# Side-chain swaps in a minibinder against a STAS/SEC14 domain-containing protein

The target was a STAS/SEC14 domain-containing protein from Alphaproteobacteria.

Target sequence: MPLYWTIDSRQQLVVVTAEGDVTRADVDDYLDAIEGGGAVAYRKLCDGRAGSLVMTHDEMMAVAVRFRSYHHRPVGALAIVLPHDKAEPVARMLGILASAERPLKLFTSLAPAQRWIDSLVPAQ

Starting binder sequence: MKIVKVIAEFNLKKKIVKLYYPDGTFIIAQIVSIKGLSKIGKPEDGIRYILIAKERKNKKTLLFEFELLEPERA

Backbone model:
């Protein structure tokens, strides 16, 4: 499995680590778990430094459509950690494919990403 | 390593487990390996089981090893 994740209700936090080739099916399985676990509003910390997206343009569009399907709900912030050489192409894809209706930030190291996630409190 | 009594709900088709702690909080995690469940055989989807779980952190993930498994009594 190239995505390793846990959903923690006490912290209202999803932690994801990518390792190896991440396919559309892997992302769909992850999103299914988020929806089924009631964690769409949870903050999400994704460490993608050891992972690579292996998706066609059409598959990326399908993921983007699914991301946008949450626009009527409080969607939790997403922090994604990527190495320098992978950050810009992924940032472009996420900026094009994802709604601007959620807080989304890219980082090159885990500590600042964790600090940003820790600084966020779900608005009431 | 932390030893804790939890209630587990398995979904073996999707390879996930939901673990409820005594205080009502929960973890949902992927199933990597099912070892230590031999005392009652395979768990069934939709059934709650009482487990004695050994929890530890391995790098960035949590690992659970189960020593006992029994269906939750009504």

All structures and binding outcomes described here were predicted by computation, and none came from an experiment.

## 1. I27N

The first variant replaced I27, in the binder's third strand, which packed against target D8. It came out behind the starting design in the prediction, so that design remained the template. The variant could not be placed reliably on the target. Asparagine is polar and less suited to a β-strand than isoleucine, and either property may have mattered.

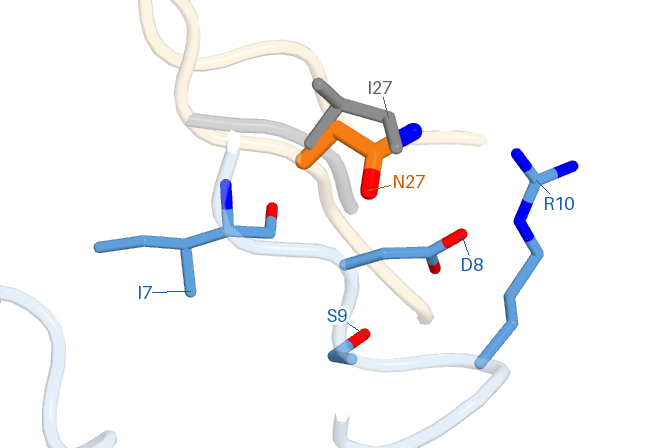
The I27N swap near target I7, D8, S9 and R10, with the old side chain in gray, the new one in orange and target residues in blue. Each close-up shows one of several predicted models, with close polar atoms joined by dashes; the description keeps to bonds found in a majority of the models.

## 2. Q30Y

Binder Q30, further along strand 3, lay against target M1 and W5 and hydrogen-bonded to the backbone of target L3 and W5. Tyrosine here was expected to hurt binding badly. No dependable binding mode emerged, plausibly because a bulky ring cannot reproduce the hydrogen bonds of the glutamine amide.

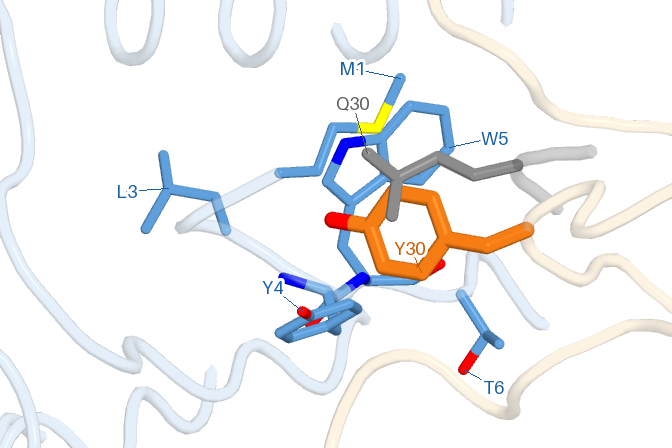
Q30Y, laid onto the template's pose, beside target M1, L3, Y4, W5 and T6.

## 3. F26A and I27A

Two neighbors in strand 3 became alanine: F26, which packed on target S9 and bonded to it through the main chain, and I27, which touched target D8. The variant fell far behind in the prediction, and its placement was uncertain. Alanine can still make backbone hydrogen bonds, so the larger side chains probably supplied packing or held the strand in shape.

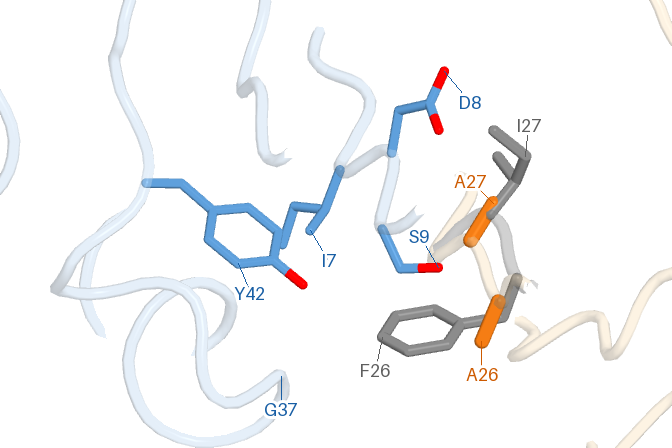
F26A and I27A, laid onto the template's pose, with target I7, D8, S9, G37 and Y42.

## 4. K15V and D23G

Neither binder K15, in strand 2, nor D23, in a loop, had a consistent contact with the target. Swapping them for valine and glycine was expected to hurt considerably, and left no trustworthy pose. The contacts did not explain this, although an effect on the binder's own fold was possible.

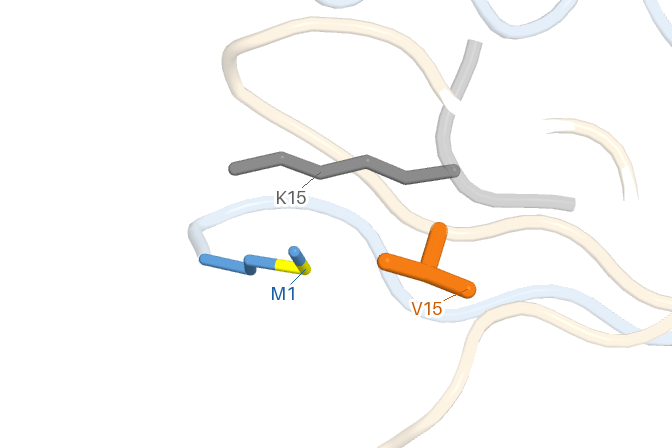
The K15V swap, shown with target M1.

## 5. F26G and I27M

This variant put glycine at binder F26, the partner of target S9, and methionine at I27, which rested on target D8. The prediction placed it well behind the template, without settling on a bound arrangement. Glycine is flexible and methionine lacks β-branching, so the pair may have loosened the strand that met the target.

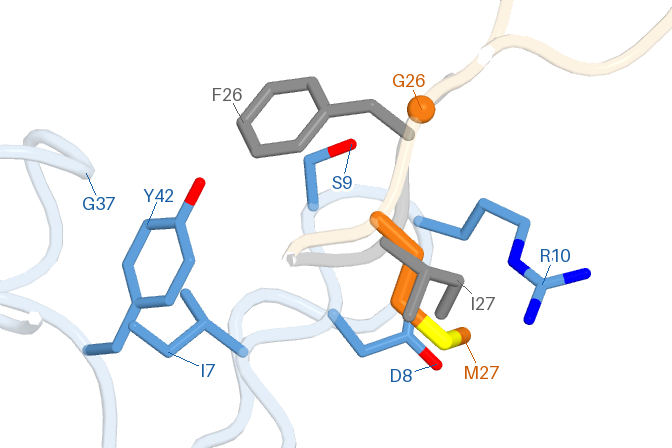
F26G and I27M near target I7, D8, S9, R10, G37 and Y42.

## 6. K15V and I27M

Valine replaced binder K15, which had no steady target partner, and methionine replaced I27, next to target D8. Together they were expected to hurt. The pose was again uncertain. Both swaps had appeared in earlier unfavorable pairs but never alone, so neither could be singled out.

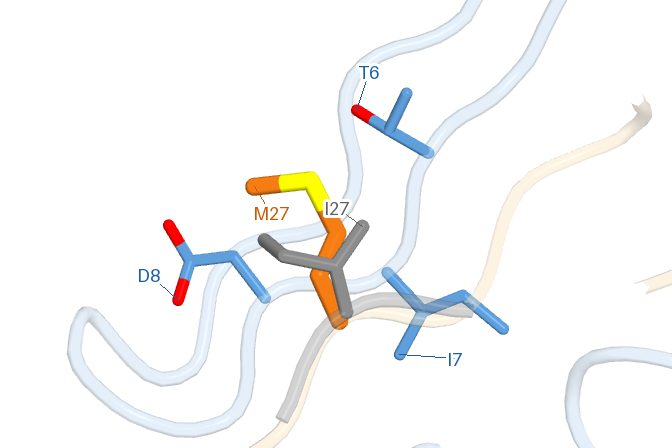
The I27M swap beside target T6, I7 and D8.

## 7. F26L and I27F

Binder F26 and I27, in contact with target S9 and D8 respectively, were exchanged for other hydrophobic residues. This variant came out far behind in the prediction and lacked a convincing pose. Hydrophobicity alone was apparently insufficient in this stretch, where side-chain shape may also have counted.

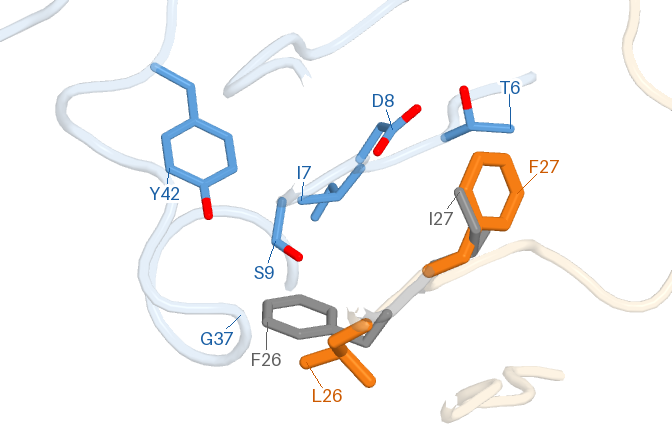
F26L and I27F with target T6, I7, D8, S9, G37 and Y42.

## 8. K15I and I16V

In binder strand 2, K15 made no lasting target contact, while I16 packed against target W5. Isoleucine at 15 with valine at 16 was expected to hurt binding. No reliable complex was obtained. The shorter valine may have reached the tryptophan less well, but the loss of the lysine could equally have contributed.

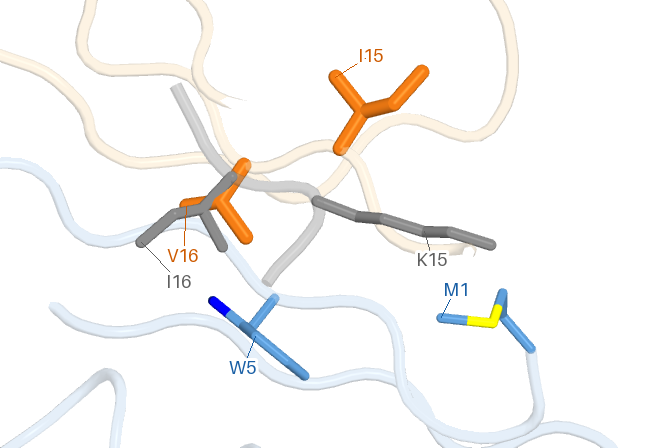
I16V and K15I near target M1 and W5.

## 9. K18R and F66Y

Binder K18, in strand 2, and F66, in strand 5, both lacked steady contacts with the target. With arginine and tyrosine in their places, the variant came out far ahead in the prediction and became the template.

R18 hydrogen-bonded to the backbone of target G36, and Y66 grazed target R10. Elsewhere in strand 5, binder L62 now packed on target L110 and Q114, and L63 on target Y4. Arginine's long reach and guanidinium group suit an exposed backbone carbonyl, and the wider interface probably helped as well. The gain could not be divided between the swaps.

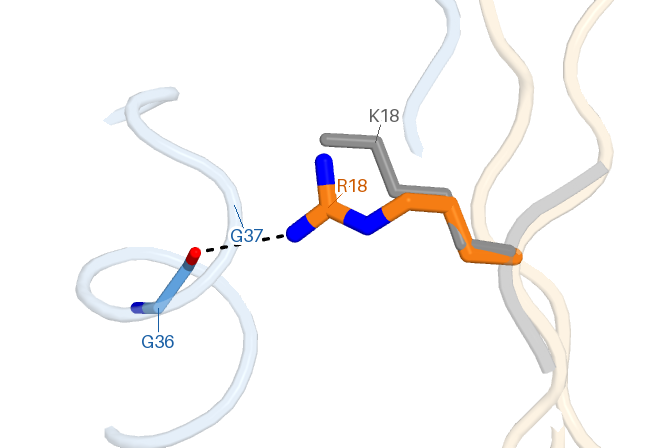
The K18R swap beside target G36 and G37.

## 10. Y21L and F64W

In the new template, binder Y21 in strand 2 packed on and hydrogen-bonded to target R10, while F64 in strand 5 only brushed target T6, D8, R10 and Q11. Leucine and tryptophan at these sites were expected to help, and both were carried forward.

L21 kept the packing on R10 without the hydrogen bond. W64 also packed on R10 and bonded to target D8, consistent with an indole that offers both a broad face and an NH donor. Binder K2 no longer sat near the like charge of R10. Any of these changes may have contributed.

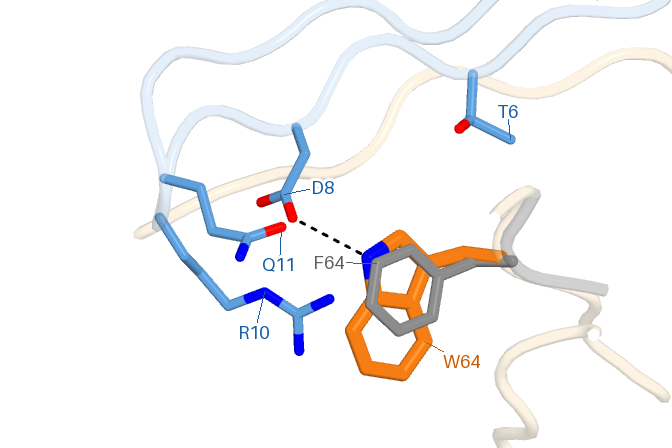
The F64W swap among target T6, D8, R10 and Q11.

## 11. L63E

Binder L63, in strand 5, packed against target Y4, W5 and V15. Glutamate sent the design far behind in the prediction. E63 still touched Y4 and V15 but lost W5. Binder W64 also lost its hold on target D8 and R10, and binder I27 its packing on R10. A carboxylate was probably costly to bury on this largely nonpolar patch, and the disturbance seemed to spread to neighboring contacts.

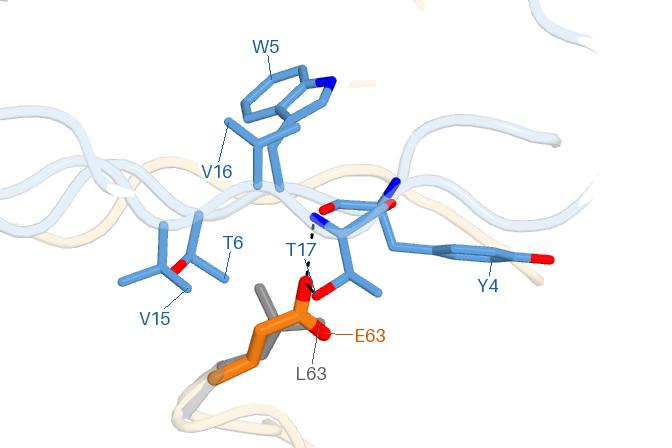
L63E against target Y4, W5, T6, V15, V16 and T17.

## 12. Y66M

In the current template, binder Y66 hydrogen-bonded to target R10. Replacing it with methionine was expected to hurt. M66 made no consistent target contact. The result suggested a role for the tyrosine, perhaps through its hydroxyl, although the ring was removed at the same time.

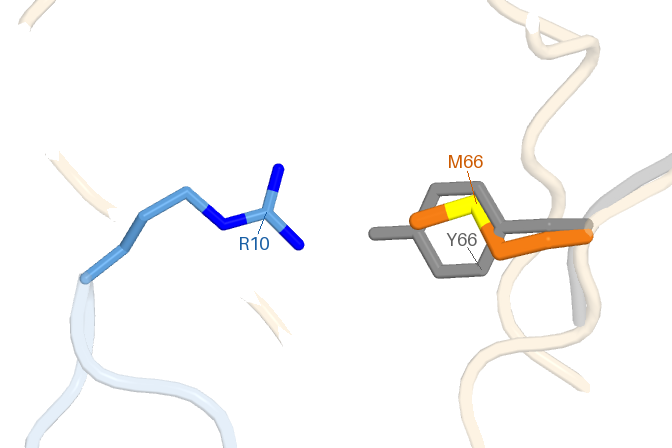
The Y66M swap near target R10.

## 13. D23E

Binder loop residue D23 made only glancing contact with target R10. Lengthening it to glutamate left the prediction essentially unchanged, and the template was kept. E23 had no steady partner on the target. The swap preserved the charge, and the marginal contact it removed probably mattered little.

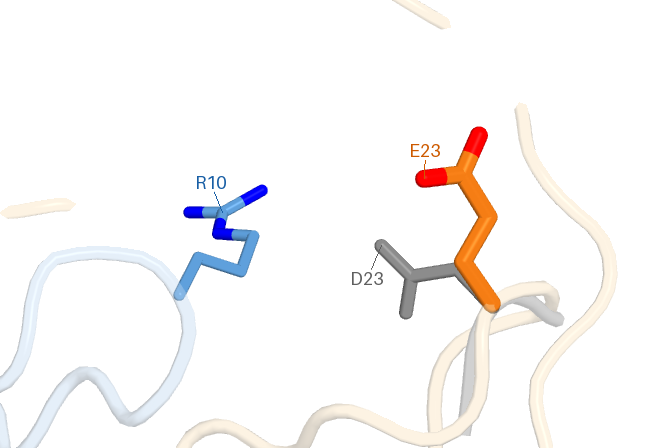
The D23E swap near target R10.

## 14. E55Y and L63V

Binder E55, in strand 4, formed a salt bridge with target R10, and L63 covered target Y4, W5 and V15. The variant with tyrosine and valine came out behind in the prediction.

Y55 made no stable contact, and the smaller V63 retained W5 and V15 but not Y4. Binder D23 picked up a salt bridge with R10, while binder L21, I27 and W64 stopped packing on that arginine. The replacement ion pair apparently did not offset the lost contacts, though the two swaps could not be judged separately.

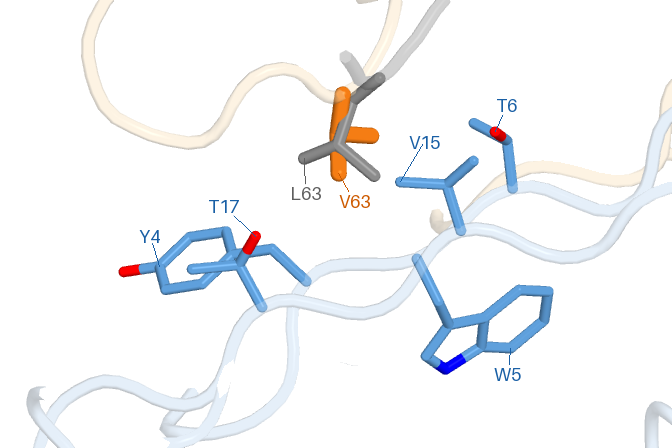
L63V against target Y4, W5, T6, V15 and T17.

## 15. I28T and Q30F

Binder I28, in strand 3, packed on target W5, I7 and G37 and paired with the backbone of I7. Binder Q30 touched target M1 and W5 and bonded to the main chain of L3 and W5. Threonine and phenylalanine here were expected to hurt severely.

T28 kept the backbone pairing and packing with I7 but lost W5 and G37. F30 packed on M1 and Y4 and made a backbone-to-backbone bond with W5, but the bond to L3 was gone. Binder K14 gained a salt bridge with target D32, while W64 lost its packing on target R10. Strand pairing thus survived, which pointed to the lost hydrophobic bulk, the lost amide or both.

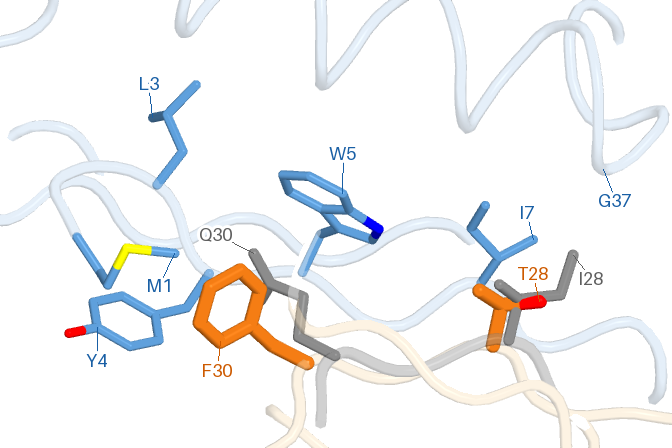
Q30F and I28T with target M1, L3, Y4, W5, I7 and G37.

## 16. A29V

Binder A29, between I28 and Q30 in strand 3, only lightly touched target W5 and T6. Valine came out ahead in the prediction, and this variant became the template. V29 packed on T6, and binder loop residue V32 gained a contact with target M1. The larger, β-branched side chain likely filled spare room and may have steadied the strand.

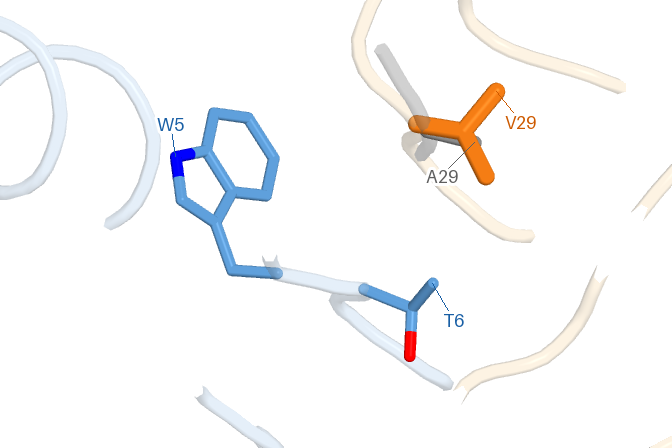
The A29V swap beside target W5 and T6.

## 17. L21Y and W64Y

Binder L21 and W64 both packed on target R10, and W64 also hydrogen-bonded to target D8. Tyrosine at both positions was expected neither to help nor to hurt, so the template stayed.

Y21 packed on and bonded to R10, while Y64 bonded to target Q11 in place of the tryptophan's contacts. Binder K14 formed a salt bridge with target D32 and binder V32 reached target Y4, but binder K2 again lay near the like-charged R10. Gains and losses may have roughly canceled.

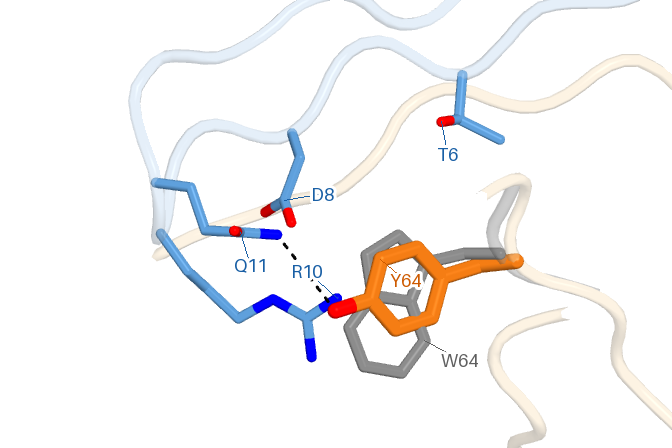
W64Y among target T6, D8, R10 and Q11.

## Final design and target preferences

The best design was variant 16, carrying K18R, Y21L, A29V, F64W and F66Y. It came out far ahead of the starting design in the prediction, with a confidently modelled interface.

Final binder sequence: MKIVKVIAEFNLKKKIVRLYLPDGTFIIVQIVSIKGLSKIGKPEDGIRYILIAKERKNKKTLLWEYELLEPERA

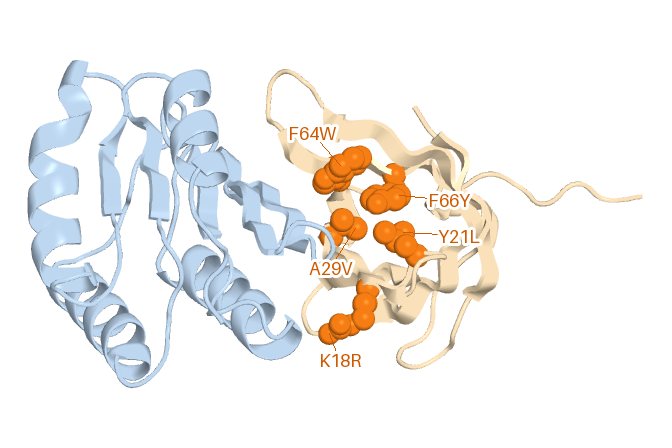
The final complex, with the target in pale blue, the binder in pale orange and side chains that differ from the start as orange spheres.

The predictions favored a binder strand running along target L3 to S9, with F26 and I28 pairing backbone to backbone with S9 and I7. This strand did best with phenylalanine at 26, β-branched hydrophobic residues at 27, 28 and 29, and glutamine at 30 to bond with the target's main chain. Around it, the favored design placed nonpolar side chains on the target: I16 on W5, V32 on M1, L63 on Y4, W5, T6 and V15, and L62 on L110 and Q114.

At the polar end of the site, the predictions favored surrounding target R10 with packing from binder L21, T25 and W64 and a salt bridge from E55, while W64 bonded to target D8. Tyrosines at 21 and 64 together served about as well. Binder R18 reached the backbone of target G36, and tyrosine was preferred over methionine at 66, although Y66 had no steady contact in the final model.

The clearest things to avoid, according to the predictions, were a negative charge at binder position 63, asparagine at 27 and an aromatic ring at 30. Paired swaps that shrank 26, 28 or 63, or made 15 hydrophobic, also fared poorly, although their individual effects remained unresolved.